The target is the ribosome maturation factor RimM: MEGSKGRESRELKPLPLSALFLWGRVLRPHGLQGALLVDVLAENPQAYDRSAFWVAFPGQLEAHPYRVAFLRPDRSSRTACRWRLKLSGVADRTQAEPFRGAELYLPRTYLPPLPEGQFYYVEAIGATVCEADGSPRGQLVEIFPGPAYDFFIVRNEQAEEFWIPAPFVKGLDRANHRLYVEAPADLWDPNLARGRP

The starting binder is a nanobody: QVQLVETGGGLVQAGGSLRLSCAASGNIFSIRGMGWFRQAPGKQRELVAAILGGGRIKYADSVKGRFTISRDNTKGSVYLQMNSLKPEDTAVYYCAAKLPGGRPRVDAYWGRGTQVTVSS

Predicted complex (target, then binder):
Amino acid sequence: MEGSKGRESRELKPLPLSALFLWGRVLRPHGLQGALLVDVLAENPQAYDRSAFWVAFPGQLEAHPYRVAFLRPDRSSRTACRWRLKLSGVADRTQAEPFRGAELYLPRTYLPPLPEGQFYYVEAIGATVCEADGSPRGQLVEIFPGPAYDFFIVRNEQAEEFWIPAPFVKGLDRANHRLYVEAPADLWDPNLARGRP
Amino acid sequence: QVQLVETGGGLVQAGGSLRLSCAASGNIFSIRGMGWFRQAPGKQRELVAAILGGGRIKYADSVKGRFTISRDNTKGSVYLQMNSLKPEDTAVYYCAAKLPGGRPRVDAYWGRGTQVTVSS
């Protein structure tokens, strides 16, 4: 206890989801020693302090901090999106199993301020996408580049994906985590949205 | 930095097949997704197929069932197998790679393109 005074002795506290942004999601336990396979959703995942994550499950109003023992790209995957994570205190697969489907958050204070009306794409990942009339259309899962504008990829409960050009995106309501769009109705046609393996 | 080089374009008769290749070099393990776009004369460049960051695949409706995108995870290469080609597929085909970039837009790199011409 006394030996930590010359080192940063930081107490991490739970935070409301409104103070956080989504960095990634736990897919499943990895191995027998408590590691997790993580799908990295943040667009620039290495830009932030990752010594701890705030962990929440869908439906929770706040996230609880866990310190990171290690975090590195999964060597069996050649994409930049799959990583292995070890949380301190999670010693084996039994202790790791409850983390299946957990969401990994970082404090929004890690993001430099933007001019009024702008938002970071990472703030919008996971948001409920709504049309102007308030009707929900799905969740923002990814953004992919295009020649003139980026595409906001929206996935509904049927696993259908809709590619919405960025000019149709109107704003982010951070408090309710809703992304508002005003897109032509044909862009929500499921026959245009279905992906194939 | 990433450089992309497309190969495999050419002239083919309608009903024929071509396989396009896109070789990535440089920091290939930073690539979070890859795709093919095409631009026909007088038209805007359009998406043909993409492999997204999570491995999900998207095809344009006009090519579904005829084109197949695949990726060599060890080389950072992406391929487009184009079967049952139609004159309407005539275009310059561009490879694109999505890299990490924060901010209001995604950082992307583009190849110089390869011409595909389908004669009737």
């Amino acid at each position: 206890m006394e030996g930590s005074k010359g080192r940063e002795s930081r107490e991490l506290k739970p935070l409301p989801l409104s103070a956080l942004f989504l960095w990634g999601r736990v897919l499943r336990p990895h191995g027998l020693q408590g590691a997790l396979l993580v799908d990295v959703l943040a667009e620039n995942p290495q830009a932030y302090d990752r010594s701890a994550f705030w962990v929440a499950f869908p439906g929770q109003l706040e996230a609880h901090p866990y310190r990171v023992a290690f975090l590195r790209p999964d060597r069996s995957s050649r994409t930049a999106c799959r990583w292995r994570l070890k949380l301190s205190g999670v010693a084996d697969r039994t202790q790791a199993e409850p983390f299946r489907g957990a969401e990994l958050y970082l404090p929004r204070t890690y993001l430099p301020p933007l001019p009024e009306g702008q938002f970071y794409y990472v703030e919008a990942i996971g948001a409920t996408v709504c049309e102007a009339d308030g009707s929900p259309r799905g969740q923002l899962v990814e953004i992919f580049p295009g020649p003139a504008y980026d595409f906001f990829i929206v996935r509904n409960e049927q696993a259908e994906e809709f590619w919405i050009p960025a000019p149709f995106v109107k704003g982010l309501d951070r408090a309710n985590h809703r992304l508002y769009v005003e897109a032509p109705a044909d862009l929500w046609d499921p026959n245009l949205a279905r992906g194939r393996p | 930095q990433v450089q992309l080089v497309e190969t495999g374009g050419g002239l083919v008769q309608a009903g024929g097949s071509l396989r396009l290749s896109c070789a990535a070099s440089g920091n290939i393990f930073s690539i979070r997704g890859m795709g093919w776009f095409r631009q026909a004369p007088g038209k805007q460049r359009e998406l043909v197929a993409a492999i997204l960051g999570g491995g999900r695949i998207k095809y344009a409706d006009s090519v579904k069932g005829r084109f197949t995108i695949s990726r060599d995870n060890t080389k950072g290469s992406v391929y487009l197998q184009m079967n049952s080609l139609k004159p309407e597929d005539t275009a310059v085909y561009y490879c694109a790679a999505k890299l990490p970039g924060g901010r209001p837009r995604v950082d992307a790199y583009w190849g110089r393109g390869t011409q595909v011409t389908v004669s009737s």

The site centres on RimM's stretch from Glu142 to Pro147, with Trp163 and Tyr121 nearby. The nanobody meets it with its framework and its binding loops, CDR1 to CDR3. Numbering is sequential along each chain, and all mutations are in the binder. Every structure and outcome here is predicted by computation, and none is measured.

## Trial 1: Position 103

Arg103 in CDR3 only grazes target Tyr120 and Tyr121. What does glycine in its place do?

The variant ranks higher and becomes the working design. Binder Pro104 now rests against target Tyr120, although backbone hydrogen bonds to target Tyr121 and Asp150 disappear. Perhaps a charged side chain suits this aromatic patch poorly.

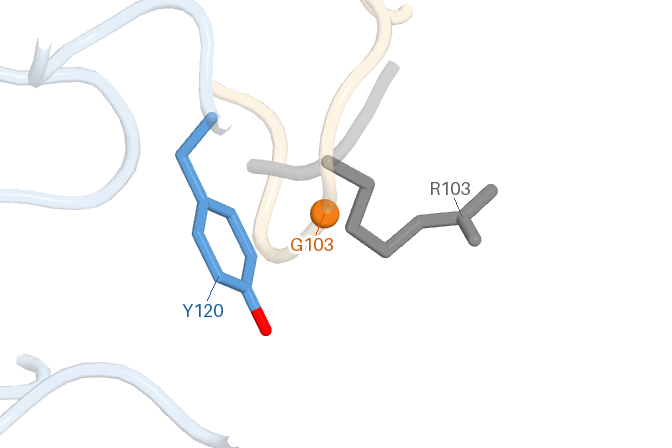
Glycine in place of Arg103 beside target Tyr120, with the old side chain gray, the new residue orange and the target blue. The close-ups each come from a single predicted structure, whose polar contacts are dashed; the description keeps to bonds found in a majority of the models.

## Trial 2: Position 53

The backbone of Gly53 in CDR2 hydrogen-bonds to target Glu142. How does serine in its place fare?

The modelled interaction gets stronger, and serine stays. The backbone bond persists while the new hydroxyl also bonds to that glutamate, which probably explains the gain.

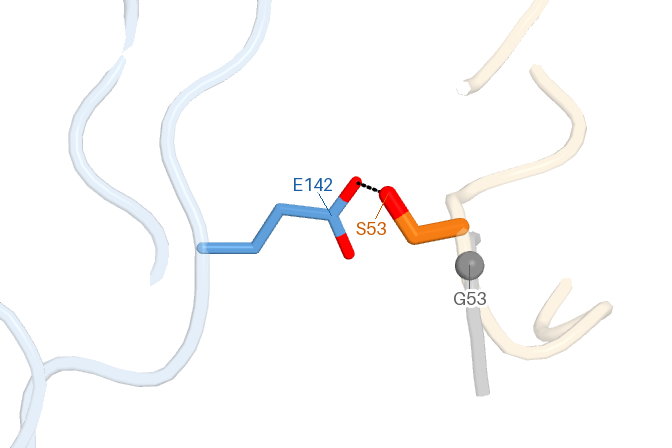
Serine in place of Gly53, beside target Glu142.

## Trial 3: Positions 52 and 53

Leu52 in CDR2 lies against target Glu142, Phe144, Ile153 and Trp163. What follows from phenylalanine in place of Leu52, with alanine in place of the glutamate-bonding Ser53?

The design ranks far lower, and both mutations are dropped. Phe52 touches the same residues, but the binder shifts, and Ala53 meets target Cys81 instead of bonding to the glutamate. Either the ring's bulk or the missing hydroxyl could be responsible.

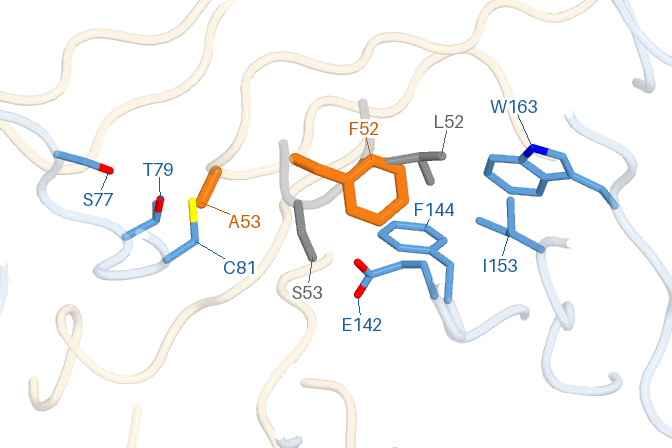
Phenylalanine in place of Leu52 and alanine in place of Ser53, with target Cys81, Glu142, Phe144 and Trp163.

## Trial 4: Positions 34, 52, 54 and 104

Met34 in CDR1 brushes target Phe144, Gly54 brushes target Glu142, and Pro104's backbone bonds to target Tyr121. What about tryptophan in place of Met34, lysine in place of the well-packed Leu52, arginine in place of Gly54 and isoleucine in place of Pro104?

Together they rank higher and enter the working design. Lys52 keeps leucine's contacts and adds a salt bridge to target Glu161, while Ile104 reaches target Leu114. Binder Arg56 loses its salt bridge to target Glu142. Both additions plausibly help, but no mutation is tested alone.

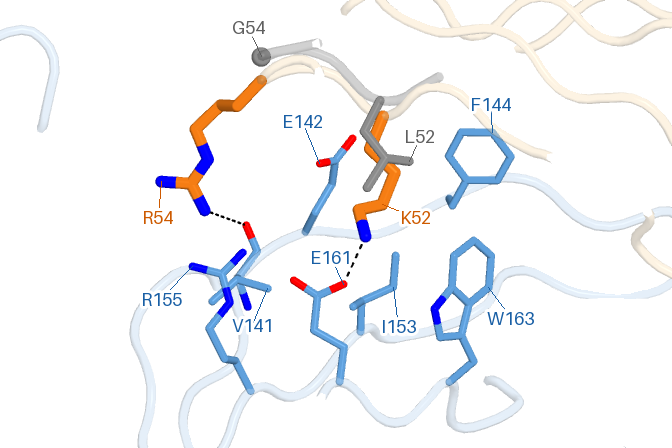
Lysine in place of Leu52 and arginine in place of Gly54 near target Glu142, Phe144 and Glu161, with the old binder overlaid on the new pose.

## Trial 5: Positions 32, 52, 53 and 106

Arg32 has no steady partner, Lys52 and Ser53 hold target Glu161 and Glu142, and Val106 in CDR3 nestles among target Tyr121, Ile143, Phe144, Pro145 and Asp150. What happens with glycine in place of Arg32, asparagine in place of Lys52, and alanine in place of both Ser53 and Val106?

The variant ranks far lower and is discarded. No reliable bound arrangement emerges, possibly because several contacting side chains shrink at once.

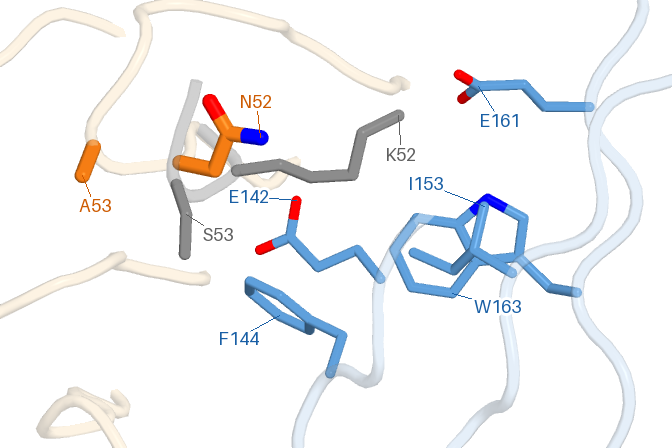
Asparagine in place of Lys52 and alanine in place of Ser53, overlaid on the earlier pose near target Glu142, Phe144 and Glu161.

## Trial 6: Position 52

Lys52 spans target Glu142, Phe144, Ile153 and Trp163 and pairs with target Glu161. What does asparagine in its place do alone?

The modelled interaction gets much weaker, so lysine stays. Asparagine retains target Glu142 and Phe144 but loses the rest. The position seems to need reach, which lysine supplies with a hydrocarbon stem and a charged tip.

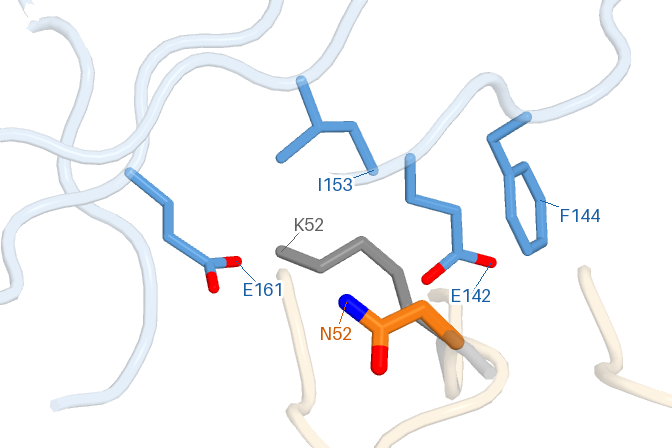
Asparagine in place of Lys52 near target Glu142, Phe144, Ile153 and Glu161, with the old binder overlaid on the new pose.

## Trial 7: Positions 27 and 106

Asn27 in CDR1 makes no lasting contact, while Val106 sits against target Tyr121, Ile143 to Pro145, and Asp150. How does tyrosine in place of each fare?

The pair ranks lower and is set aside. Tyr27 finds no steady partner. Tyr106 adds hydrogen bonds to target Glu43 and the backbone of target Ile143, but leaves target Phe144. Despite the extra bonds, the ring may fit less well than compact valine.

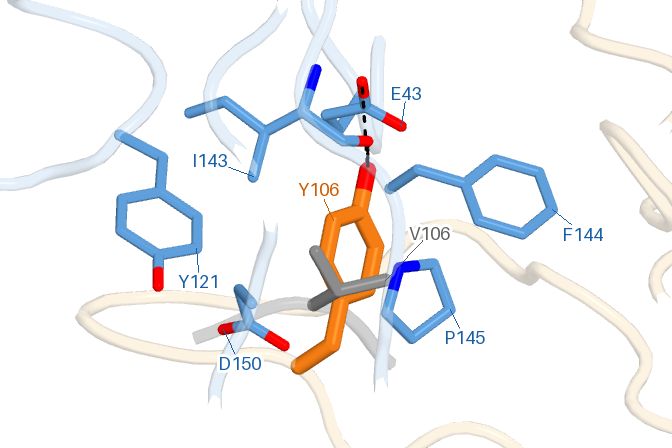
Tyrosine in place of Val106 near target Glu43, Tyr121 and Ile143, with the old binder overlaid on the new pose.

## Trial 8: Positions 50 and 103

Ala50 in CDR2 touches target Phe144, and Gly103 bonds backbone to backbone with target Tyr121. What comes of glutamine in place of Ala50 and leucine in place of Gly103?

This combination ranks far lower and is dropped, with no dependable placement on RimM. Glutamine might crowd the target's phenylalanine, though this trial cannot separate the mutations.

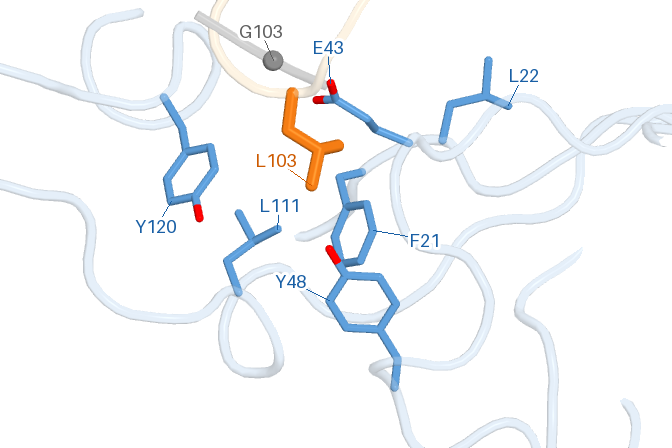
Leucine in place of Gly103, with target Phe21, Tyr48, Leu111 and Tyr120.

## Trial 9: Positions 27, 29, 58 and 100

Lys58 in CDR2 lies against target Trp163, while Asn27, Phe29 and Pro100 lack steady contacts. What about tyrosine in place of both Asn27 and Phe29, phenylalanine in place of Lys58 and tryptophan in place of Pro100?

The result ranks far lower, leaving the working design unchanged. The predicted complex is too uncertain for its contacts to explain why.

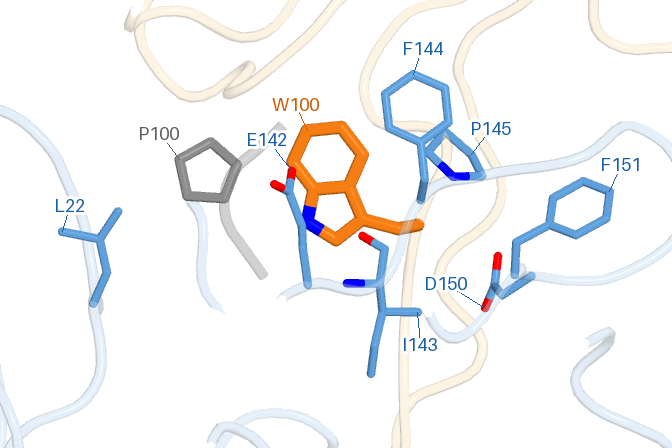
Tryptophan in place of Pro100, overlaid on the earlier pose near target Leu22, Ile143 and Pro145.

## Trial 10: Position 35

Gly35 in CDR1 just reaches target Phe144. What does arginine in its place do?

It ranks far lower, so glycine stays. The binder finds no convincing position, suggesting that a long, charged side chain cannot be accommodated beside that ring.

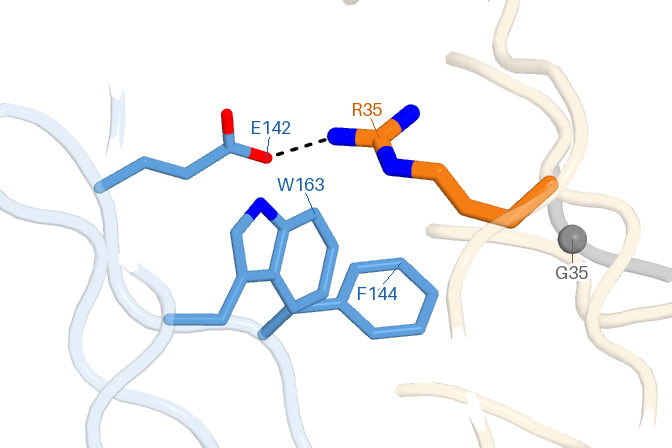
Arginine in place of Gly35, with target Glu142, Phe144 and Trp163.

## Trial 11: Positions 98 and 102

Lys98 in CDR3 forms a salt bridge with target Glu142, bonds to the backbone of target Ile143 and touches target Phe144 and Pro145. Gly102 skims target Tyr120. How do glutamate in place of Lys98 and phenylalanine in place of Gly102 fare?

They rank far lower and are discarded, yielding no trustworthy complex. Reversing the charge probably sets acid against acid, although the phenylalanine may contribute.

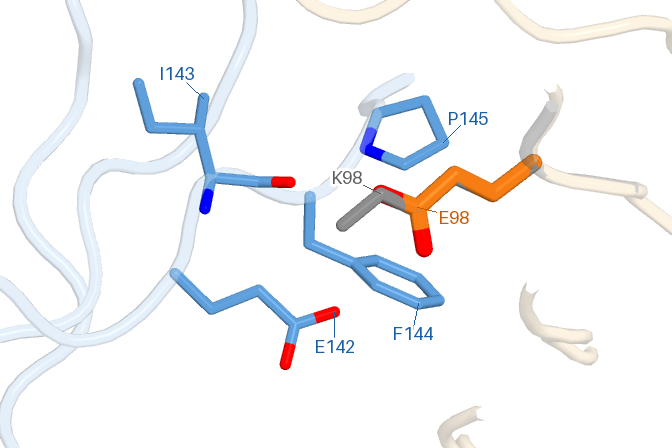
Glutamate in place of Lys98, overlaid on the earlier pose beside target Glu142 to Pro145.

## Trial 12: Positions 54, 56, 105 and 107

Arg56 pairs with target Glu161, close to the like charge of target Arg155. Arg54 and Arg105 touch RimM lightly, and Asp107 has no steady contact. What follows from serine in place of both Arg54 and Asp107, isoleucine in place of Arg56 and lysine in place of Arg105?

The modelled interaction gets weaker, and none is kept. The binder shifts, and Ser107 bonds to target Glu43. Isoleucine removes both the nearby repulsion and the salt bridge, and the latter loss may matter more.

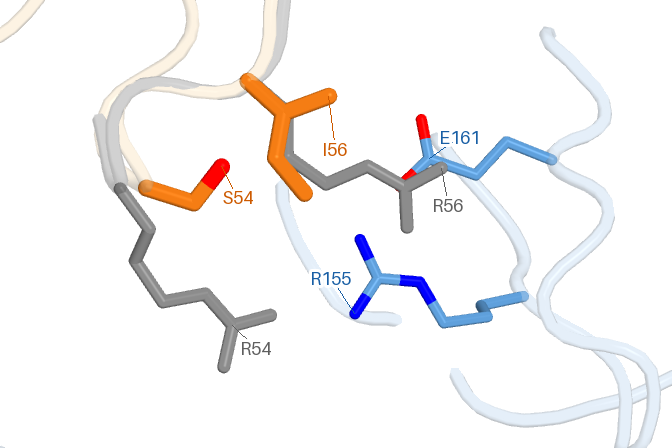
Isoleucine in place of Arg56 and serine in place of Arg54 near target Arg155 and Glu161, with the old binder overlaid on the new pose.

## Trial 13: Positions 103 and 104

Gly103 and Ile104 both bond through their backbones to target Tyr121, and Ile104 touches target Leu114. What about glutamate in place of Gly103 and valine in place of Ile104?

The variant ranks far lower and is dropped. The binder moves, and both bonds vanish. Glu103 makes new hydrogen bonds, but sits among target Phe21, Tyr48, Leu111 and Tyr120, close to target Glu43. A largely hydrophobic pocket beside an acid probably disfavors negative charge, though valine may share the blame.

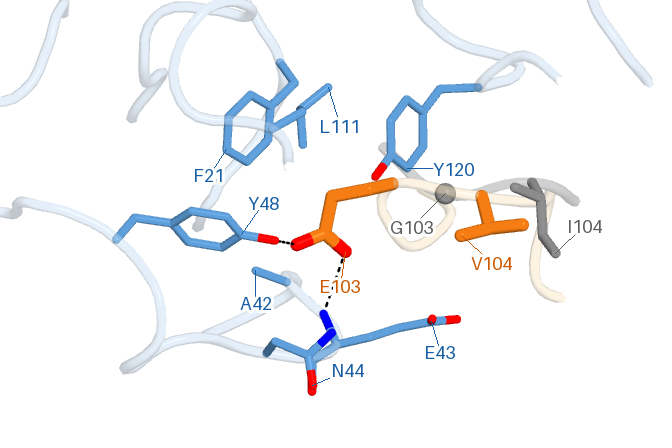
Glutamate in place of Gly103 and valine in place of Ile104, with target Phe21, Glu43, Tyr48 and Tyr120.

## Trial 14: Positions 50, 58, 103 and 106

Ala50 and Val106 both touch target Phe144, Lys58 meets target Trp163, and Gly103 bonds to target Tyr121. What happens with valine in place of both Ala50 and Lys58, asparagine in place of Gly103 and phenylalanine in place of Val106?

Again the design ranks far lower and is set aside. Its placement is unresolved, so crowding at binder positions 50 and 106 is only a possible cause.

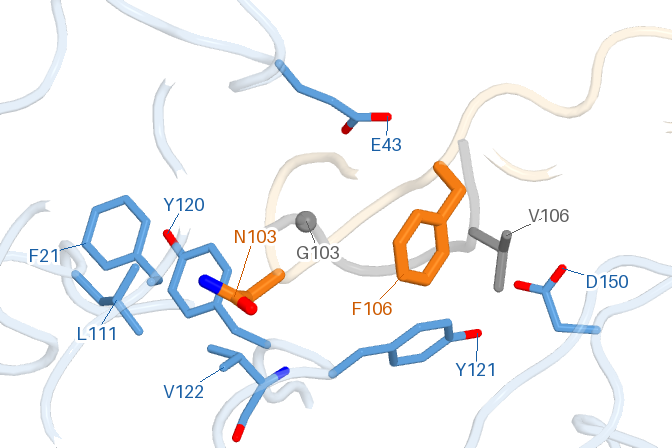
Phenylalanine in place of Val106 and asparagine in place of Gly103, overlaid on the earlier pose near target Tyr120, Tyr121 and Asp150.

## Trial 15: Positions 29 and 103

Phe29 in CDR1 has no steady partner, and Gly103 holds target Tyr121 by its backbone. How do arginine in place of Phe29 and leucine in place of Gly103 fare?

The modelled interaction gets stronger, and both are kept. Leu103 preserves the backbone bond and settles against target Leu111 and Tyr120, while Arg29 merely grazes target Arg25. Hydrophobic packing is the likelier cause, though it is not isolated. The result also casts suspicion on the glutamine in trial 8.

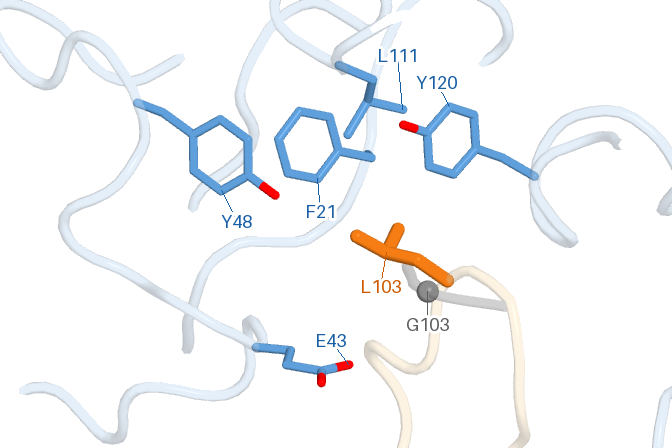
Leucine in place of Gly103, with target Phe21, Glu43, Tyr48, Leu111 and Tyr120.

## What the predictions favor

This last working design is the best overall, ranking far higher than the start: QVQLVETGGGLVQAGGSLRLSCAASGNIRSIRGWGWFRQAPGKQRELVAAIKSRGRIKYADSVKGRFTISRDNTKGSVYLQMNSLKPEDTAVYYCAAKLPGGLIRVDAYWGRGTQVTVSS

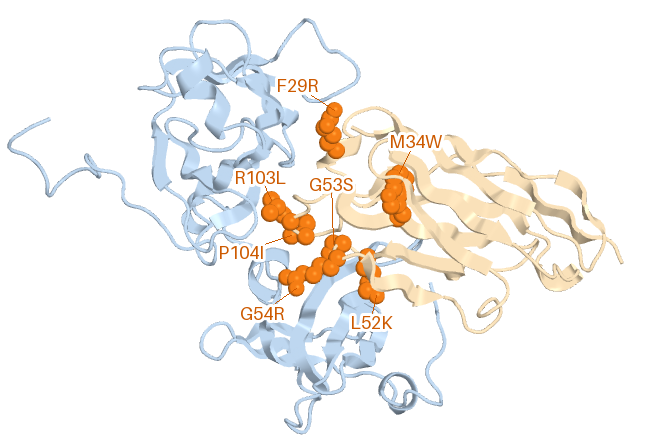
The final complex, with the target pale blue, the binder pale orange and side chains that differ from the start as orange spheres.

The predictions favor a binder that covers target Phe144 to Pro147 and Trp163 with nonpolar surface, here from binder Phe37, Leu47, Ala50, Val106, Ala108 and Trp110. Around that core, RimM's acids call for complementary partners: binder Lys98 and the Ser53 hydroxyl for target Glu142, and the long, positive Lys52 and Arg56 for target Glu161. Binder positions 103 and 104 appear to suit aliphatic side chains, which meet target Leu111, Leu114 and Tyr120 while their backbones hold target Tyr121.

The clearest things to avoid are a short polar residue at binder position 52 and a large charged one at 35. Combined mutations also argue, less firmly, against acids at 98 and 103 and added bulk at 50 and 106.